Side-chain changes in an antibody Fv against a DUF2384 domain-containing protein

The target was a DUF2384 domain-containing protein from Xanthomonadaceae, possibly a single domain of it: MSSQFSENNPRLAGPALKAFSEIAQAWSLTTSEQLSILGLAAGGGDVCLDAVAMGERSTQAIQRISYVIGIYRALHTIFPNRLQANAWVRQVNSGALFKGETALAVMCSGGTDGLSSVRQYLEAGGMIDV

The starting binder was an antibody Fv with these variable domains: VH: QVQLQESGPGLVKPSETLSLTCTVSGFLSILDEWHWVRQAPGKGLEWLGVIDYQGDTQYNTPFTSRLTISVDTSKNQFSLKLSSVTAADTAVYYCARDNIDPFDHWGQGTLVTVSS VL: EIVLTQSPDFQSVTPKEKVTITCRASQSVGNALHWYQQKPDQSPKLLIKHASESVSGIPSRFSGSGSGTDFTLTINSLEAEDAATYYCQQSYSRPFTFGQGTKLEIK

A model of the two together, with the target as the first chain:
């Protein structure tokens, strides 16, 4: 099942933002974490889920959401237990990519490259400490 | 709030194809998965298969040769076709949504009777 | 395929009593076990998700417990409106499967 979709398709903006909202709830993301992941400027409360309200920044945000969806789907393949899958992004990880930080920290601070690296790590078989 | 409604013919002749549509009201998510579940009269629930927003499907093993599930995201609809039906396919057919939660939204169900 | 076996198949219960329904899986499903209520001529309704998580809009008298292979749905102080058939369902692996159902009647 492909986790990548075209961020240039305007019909995908609403469904992508809805999916992000649902993942944010599943991972218990704070508003600050959501904004950091989407690359949105600080300037208000909750993330706007209306693609029209996001204007010209919606293409970048949709691309970042595509990575987030891919990460979410990969986690649920690796961890069939839903609670374990959703907890993983906040686990401290000693692997080379994370160097003792959480995947969420990498996702919040690394921009598109950070999101892509986490997704690639998981899709390459996911080296998860047990 | 998401609502689901099944529609289609309630009577199908043996050996023909059963065809149903589920219409979804509300906002769709790329994470939504859309399932068909059936219940023969007086019997339990049986999972038939699933389709996601991008059209990828998975079918329960006994149905892999007869079942087709499809989606039309422009109409917020997904459909079931079950070919070569027999009396054993008489059931109430439900569509249901799986998202972060298990089947949290179900249609009202539609009875399909297979009879000559 | 993971088989879910519910017990009992049928129970007639006095209002206000505590009711326990069990579901046993043929192999571990972790906590990916959910409970549904189905009243006559209605579609199923989600009661408990992930073995023990509450669902918005469901009365607090419904609770779930268990993990792995053995799961329990508990109804404290049964009410007349709880007359229904109850199903467990696993989402650990596809095909998704349901228990055979437990029918509760109120005396």
């Amino acid at each position: 099942m492909s986790s990548q979709f075209s961020e240039n398709n305007p019909r995908l903006a609403g469904p992508a933002l809805k999916a992000f909202s649902e993942i944010a709830q599943a991972w218990s993301l704070t508003t600050s974490e959501q904004l950091s992941i989407l690359g949105l400027a600080a300037g208000g409360g909750d993330v706007c889920l209306d693609a029209v309200a996001m204007g010209e920044r919606s293409t970048q945000a949709i691309q970042r959401i595509s990575y987030v969806i891919g990460i979410y789907r990969a986690l649920h393949t690796i961890f069939p237990n839903r609670l374990q899958a959703n907890a993983w992004v906040r686990q401290v990880n000693s692997g080379a990519l994370f160097k003792g930080e959480t995947a969420l920290a990498v996702m919040c601070s690394g921009g598109t490259d950070g999101l892509s690296s986490v997704r690639q790590y998981l899709e390459a078989g996911g080296m998860i400490d047990v | 709030q998401v609502q689901l409604q099944e529609s289609g013919p309630g009577l199908v002749k043996p050996s023909e194809t059963l065809s149903l549509t589920c219409t979804v009201s509300g906002f769709l998510s790329i994470l939504d998965e859309w399932h068909w579940v059936r219940q023969a009269p007086g019997k339990g629930l049986e999972w038939l298969g699933v389709i996601d927003y991008q059209g990828d499907t998975q079918y329960n093993t006994p149905f892999t040769s007869r079942l087709t599930i499809s989606v039309d995201t422009s109409k917020n609809q997904f459909s079931l076709k079950l070919s070569s039906v027999t009396a054993a396919d008489t059931a109430v057919y439900y569509c249901a949504r799986d998202n972060i939660d298990p089947f949290d939204h179900w249609g009202q169900g539609t009875l399909v009777t297979v009879s000559s | 395929e993971i088989v879910l076996t519910q017990s009992p198949d049928f129970q007639s219960v006095t209002p206000k009593e505590k009711v326990t329904i069990t579901c046993r899986a043929s192999q571990s499903v972790g906590n990916a076990l959910h409970w549904y209520q189905q009243k006559p001529d209605q579609s199923p309704k989600l009661l408990i998700k992930h073995a023990s998580e509450s669902v918005s809009g469901i009365p607090s008298r419904f609770s779930g417990s268990g993990s792995g292979t053995d799961f329990t749905l508990t109804i404290n102080s049964l009410e007349a409106e709880d007359a229904a058939t109850y199903y467990c369902q696993q989402s650990y692996s596809r095909p998704f499967t349901f228990g055979q159902g437990t029918k509760l009647e109120i005396k």

Binder residues are marked HC (heavy chain) or LC (light chain), and unmarked residues belong to the target. Numbering runs sequentially along each chain and follows no antibody scheme. All structures and outcomes were computed, and none was confirmed by experiment.

The site was mostly helical, with a nonpolar patch around Pro15, Ala16, Ala19, Ile23, Ile69 and Tyr72, and charges at Lys18, Glu22, Arg73 and Arg82. In the starting model, HC Ile30 and HC Leu31 of CDR-H1 covered the patch, HC Ser29 and HC Asn99 hydrogen-bonded to Glu22, and the light chain reached Pro80 and Arg82.

Predicted binding after HC F27Y was far worse than that of the baseline, at this point the starting design. HC Phe27, in CDR-H1, had only grazed Lys18. Tyrosine adds just a hydroxyl, yet the mutant could not be placed reliably on the target, a result that so light a contact did not explain. The change was set aside.

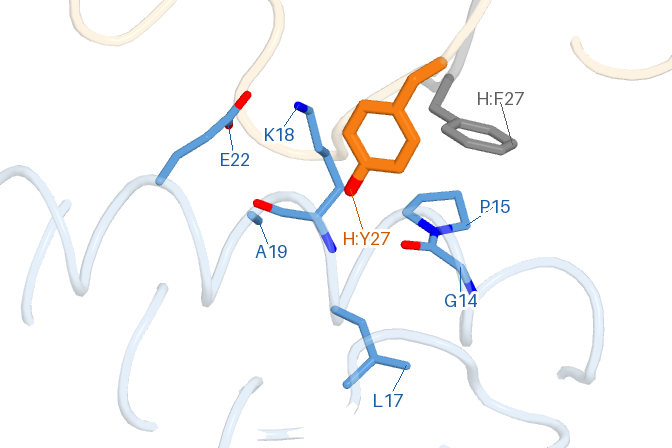
HC F27Y laid onto the earlier pose near Pro15, Lys18 and Glu22, with the old side chain gray, the new one orange and target residues blue. The close-ups each come from a single predicted structure, whose polar contacts are dashed; the text counts only contacts that most of the models share.

Under HC Y53F, the modelled interaction was strongly disfavoured, and the baseline stood. HC Tyr53 in CDR-H2 had rested against Leu12 and Pro15, whereas the mutant had no dependable binding geometry. Phenylalanine keeps the ring, which suggested that the hydroxyl mattered, although no hydrogen bond to the target accounted for it.

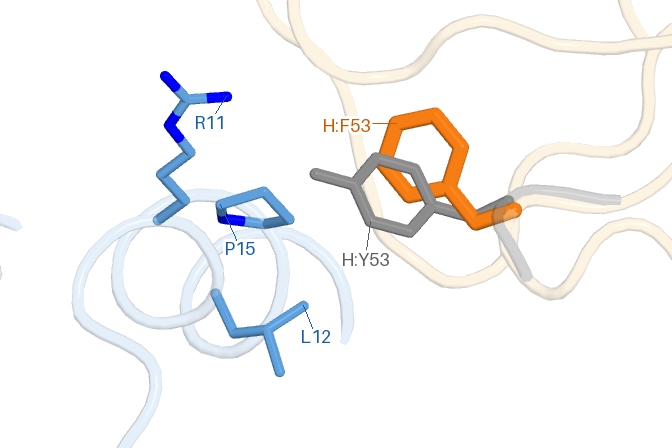
HC Y53F laid onto the earlier pose beside Arg11, Leu12 and Pro15.

The HC N99H mutant was expected to bind far more weakly than the baseline and was dropped. HC Asn99 in CDR-H3 had hydrogen-bonded to Glu22, and with histidine the complex became uncertain. A small amide is a good donor to a carboxylate, and the bulkier ring may have been unable to reproduce its geometry.

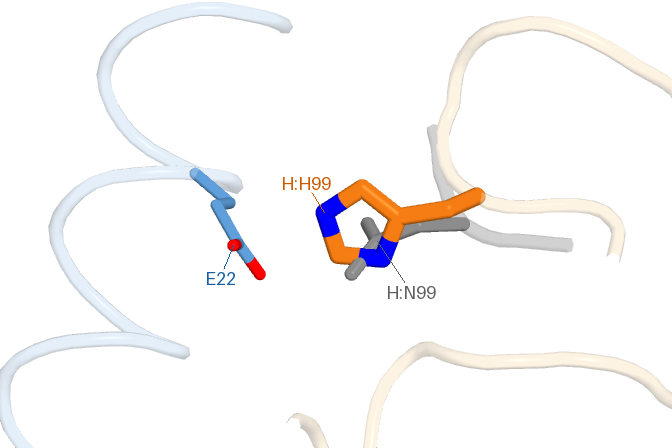
HC N99H beside Glu22.

For HC I100G, the computed verdict was a large loss, leaving the baseline unchanged. HC Ile100 had lain against Glu22 while its backbone hydrogen-bonded to Arg82. No convincing arrangement emerged for glycine, which removes the side chain and may also have loosened CDR-H3.

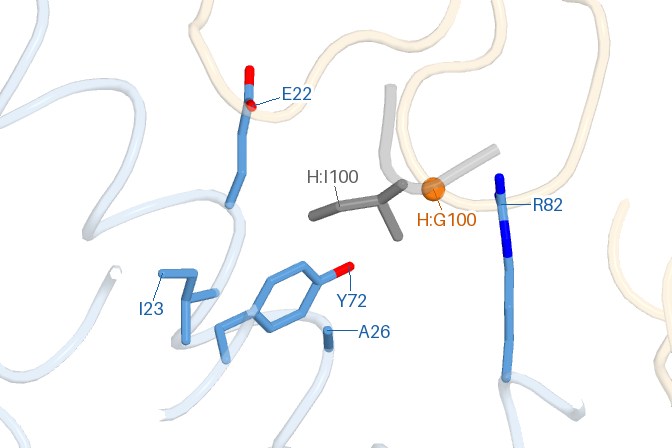
HC I100G among Glu22, Ile23, Tyr72 and Arg82.

HC S29Q was predicted to be sharply affinity-lowering and was not kept. HC Ser29 had fitted against Lys18 while hydrogen-bonding to Glu22, but the mutant's position was unresolved. Glutamine can also donate hydrogen bonds, so its greater length was the likelier difficulty this close to the helix.

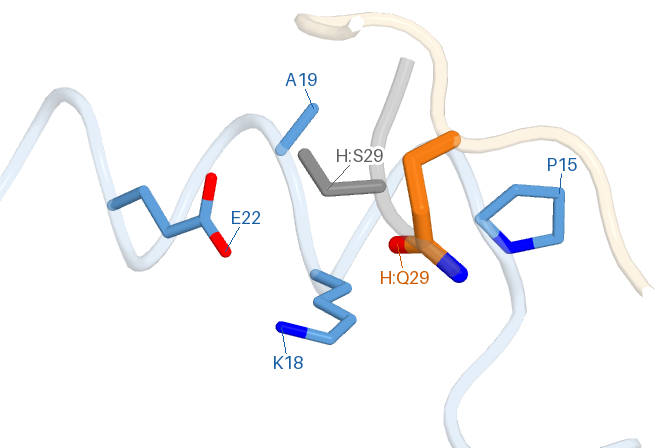
HC S29Q near Pro15, Lys18, Ala19 and Glu22.

With HC S29A and HC N99S in place, modelled binding was far weaker than for the baseline, and both were discarded. Each original side chain had hydrogen-bonded to Glu22. Alanine has no hydroxyl, and serine reaches less far than asparagine, so the carboxylate may have lost both partners. The model was too uncertain to show this, and the pair did not reveal each change's share.

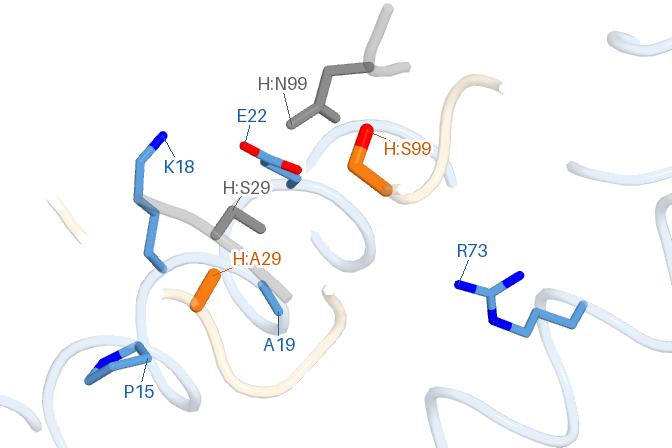
HC S29A and HC N99S with Lys18, Ala19, Glu22 and Arg73.

Predicted binding after HC S29D was far worse than that of the baseline, which stayed. The serine's contacts with Lys18 and Glu22 gave way to an ill-defined complex. Aspartate might look like a partner for Lys18, but it also replaces a donor with a negative charge next to Glu22, and that repulsion plausibly dominated.

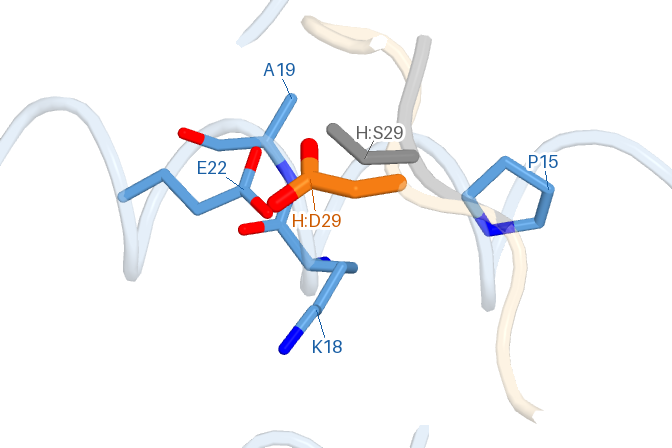
HC S29D laid onto the earlier pose near Lys18, Ala19 and Glu22.

Under HC N99G with HC I100G, the computed interaction was heavily disfavoured, and neither was retained. These residues had supplied a hydrogen bond and packing at Glu22, plus a backbone bond to Arg82. The mutant had no trustworthy placement, perhaps because adjacent glycines offer no side-chain contacts and make a loop costlier to order.

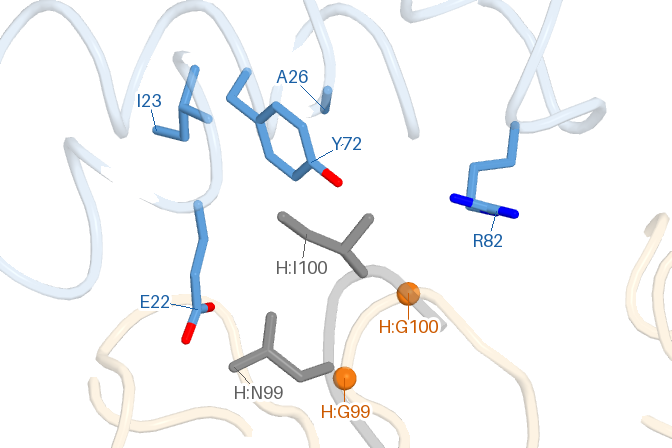
HC N99G and HC I100G near Glu22, Ile23, Tyr72 and Arg82.

The mutant combining HC F27Y and HC I30L was expected to bind more strongly than the baseline, and it became the new baseline. HC Tyr27 packed against Lys18, which phenylalanine had only brushed. HC Leu30 kept the isoleucine's contacts with Phe5, Pro15, Ala16 and Ile69, and its backbone bonds to Pro15 and Arg73. Elsewhere, HC Asp52 gained a salt bridge to Arg73, and HC Ile100 lost its backbone bond to Arg82. Since HC F27Y alone had done so poorly, its effect appeared to depend on context. Leucine branches farther from the backbone and may have let the loop settle differently, but it was not tested alone.

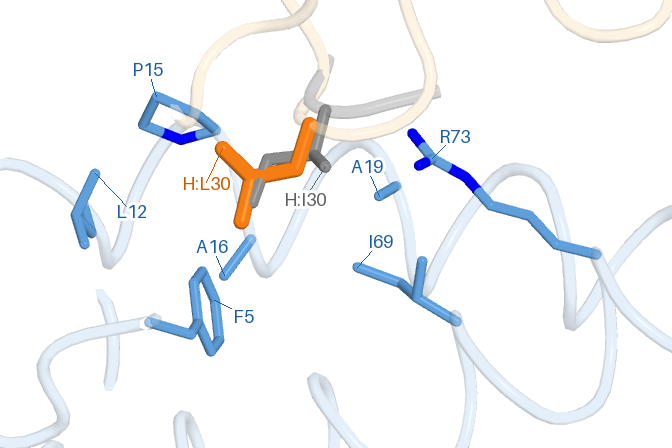
HC I30L among Phe5, Pro15, Ala16, Ile69 and Arg73.

For HC S29A on this baseline, the predicted verdict was a large loss, so serine stayed. It had packed against Lys18 and hydrogen-bonded to both Glu22 and the backbone of Ala19. Removing only the hydroxyl left no reliable complex, suggesting that small size was not enough without those bonds.

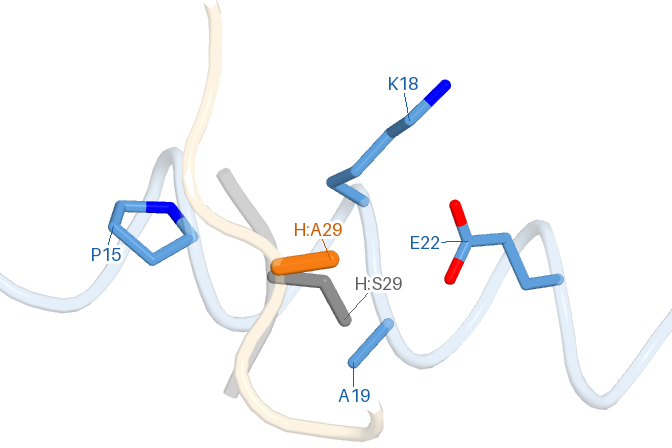
HC S29A beside Lys18, Ala19 and Glu22.

HC L28S with HC L31I was modelled as strongly affinity-lowering and was set aside. HC Leu28 had skimmed Pro15 and Lys18, while HC Leu31 sat against Ala19, Ile23 and Tyr72. The mutant could not be positioned with confidence. A branch nearer the backbone may have fitted the nonpolar patch poorly, or serine may have unsettled the loop, but the two effects were not separated.

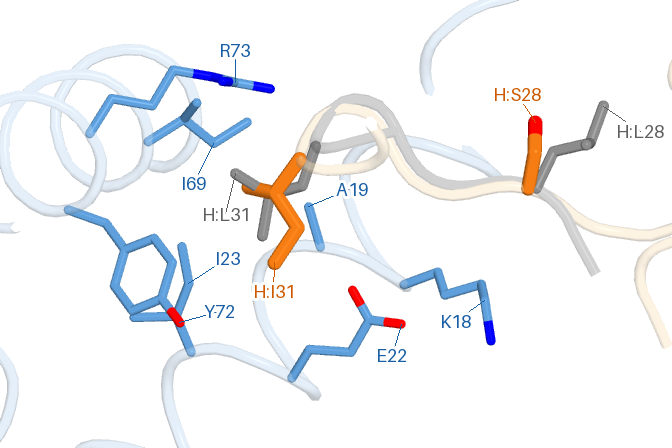
HC L28S and HC L31I with Lys18, Ala19, Ile23 and Tyr72.

With HC D56R in place, predicted binding was stronger than for the baseline, and the change was carried forward. In CDR-H2, HC Asp56 had touched Met1, whereas the arginine lay near the like charge of Arg119, which did not explain a gain. The benefit may have come from rearrangement around Arg73, which gained a salt bridge and packing with HC Glu33 and a bond to the HC Leu31 backbone, while losing its links to the HC Leu30 backbone and HC Asp52. HC Asp32 also no longer lay close to the like-charged Glu22.

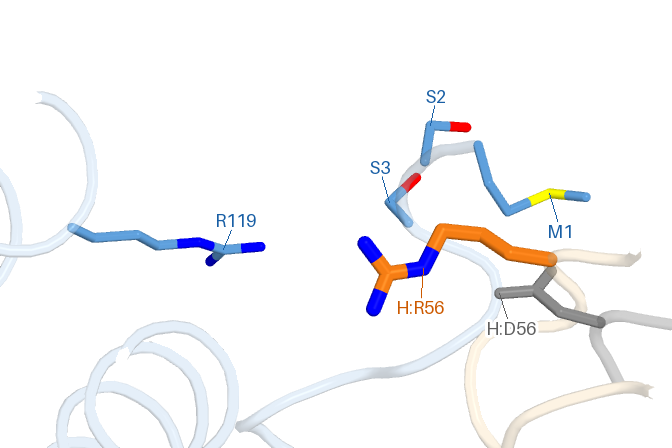
HC D56R near Met1, Ser2, Ser3 and Arg119.

Computed binding after HC Y53K was far worse than that of the baseline, so tyrosine remained. Its ring had by then been resting on Phe5 and Leu12, and lysine gave no credible complex. A flexible, charged chain probably suited those nonpolar neighbours poorly. Together with HC Y53F, this pointed to a need for both ring and hydroxyl.

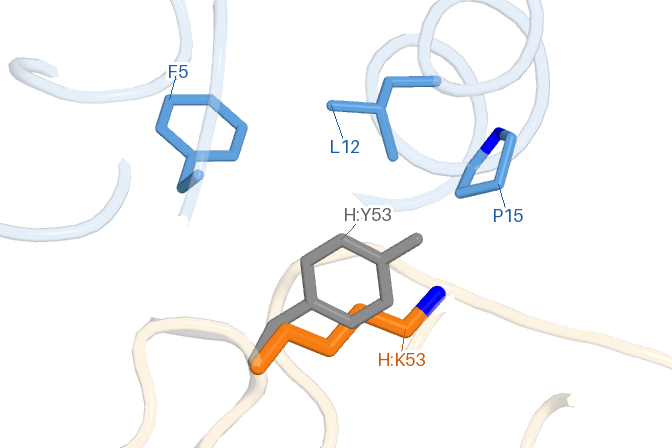
HC Y53K laid onto the earlier pose beside Phe5, Leu12 and Pro15.

Under HC D32P, the modelled interaction was strongly favoured, and this mutant became the baseline. HC Asp32 had made only glancing contact with Arg73, whereas the proline's backbone hydrogen-bonded to it. Along CDR-H1, HC Tyr27 gained packing and a hydrogen bond with Glu22, and HC Leu28 settled onto Pro15. HC Ile100 lost contact with Arg73, and LC Arg94 no longer lay near that like charge. Proline restricts the backbone and may have held the loop in a shape suited to the helix.

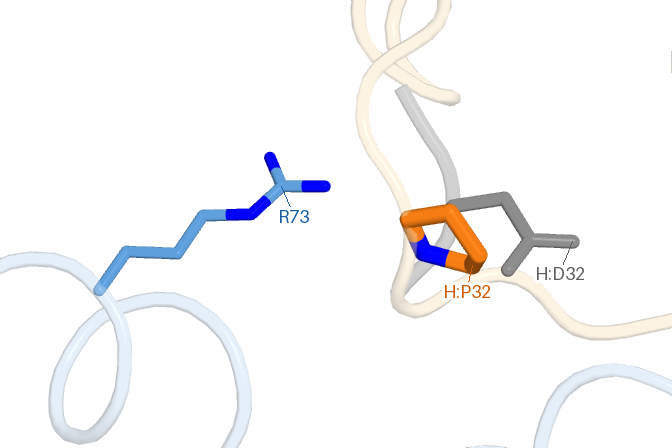
HC D32P beside Arg73.

The HC E33S mutant was expected to bind more weakly than the baseline and was not adopted. HC Glu33 had packed against Arg73, but serine scarcely reached Arg73 or Val130. The contacts of HC Tyr27 with Glu22 and of HC Leu28 with Pro15 also disappeared. The longer, acidic side chain probably complemented the arginine and helped brace the loop.

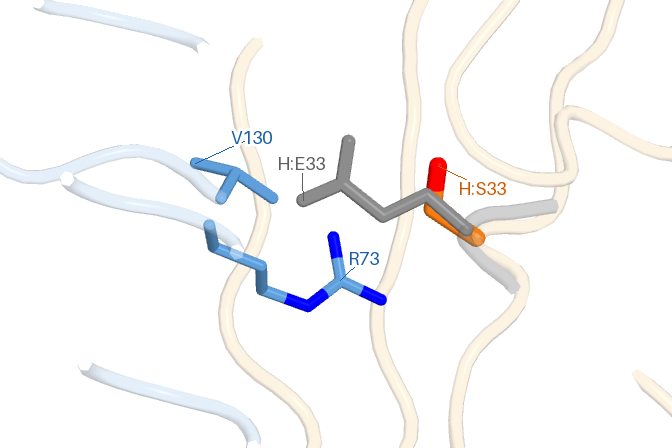
HC E33S near Arg73 and Val130.

The best design carried HC F27Y, HC I30L, HC D32P and HC D56R, had a confidently modelled interface, and was predicted to bind far better than the start: VH: QVQLQESGPGLVKPSETLSLTCTVSGYLSLLPEWHWVRQAPGKGLEWLGVIDYQGRTQYNTPFTSRLTISVDTSKNQFSLKLSSVTAADTAVYYCARDNIDPFDHWGQGTLVTVSS VL: EIVLTQSPDFQSVTPKEKVTITCRASQSVGNALHWYQQKPDQSPKLLIKHASESVSGIPSRFSGSGSGTDFTLTINSLEAEDAATYYCQQSYSRPFTFGQGTKLEIK

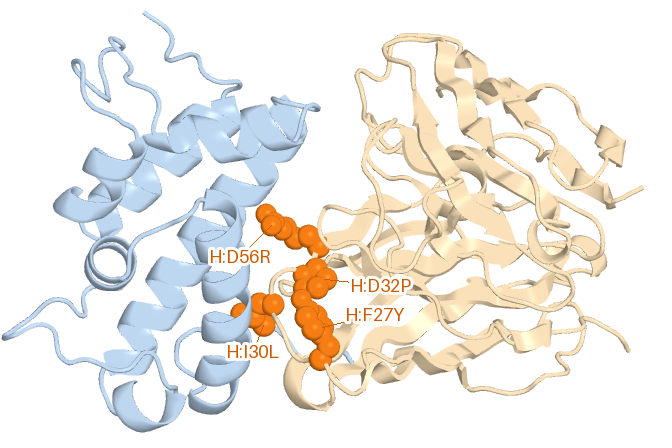
The whole final complex, with the target pale blue, the binder pale orange and side chains that differ from the start as orange spheres.

Against this target, the predictions favoured an interface centred on CDR-H1. Leucines at HC 30 and HC 31 covered the nonpolar surface from Phe5 and Pro15 to Ile23 and Tyr72. Glu22 was best served by neutral hydrogen-bond donors: a small hydroxyl at HC 29, an amide at HC 99 and, in the company of HC Leu30, a tyrosine at HC 27. Around Arg73, the preferred design had proline at HC 32, glutamate packing at HC 33, a salt bridge from HC Asp52, and HC Tyr53, which also lay against Phe5, Ser66 and Ile69. HC Ile100 packed against Tyr72 and His76, while HC Asp101, LC His50 and LC Tyr92 met the edge formed by Arg82 and Pro80. Arginine was preferred to aspartate at HC 56, perhaps indirectly.

The predictions argued against lengthening, charging or removing the hydroxyl of HC Ser29, placing histidine at HC 99 or glycine at HC 100, replacing HC Tyr53 with phenylalanine or lysine, shortening HC Glu33 to serine, and combining HC L28S with HC L31I. They also favoured judging CDR-H1 changes together, since one that fared badly alone belonged to the best design alongside a changed neighbour.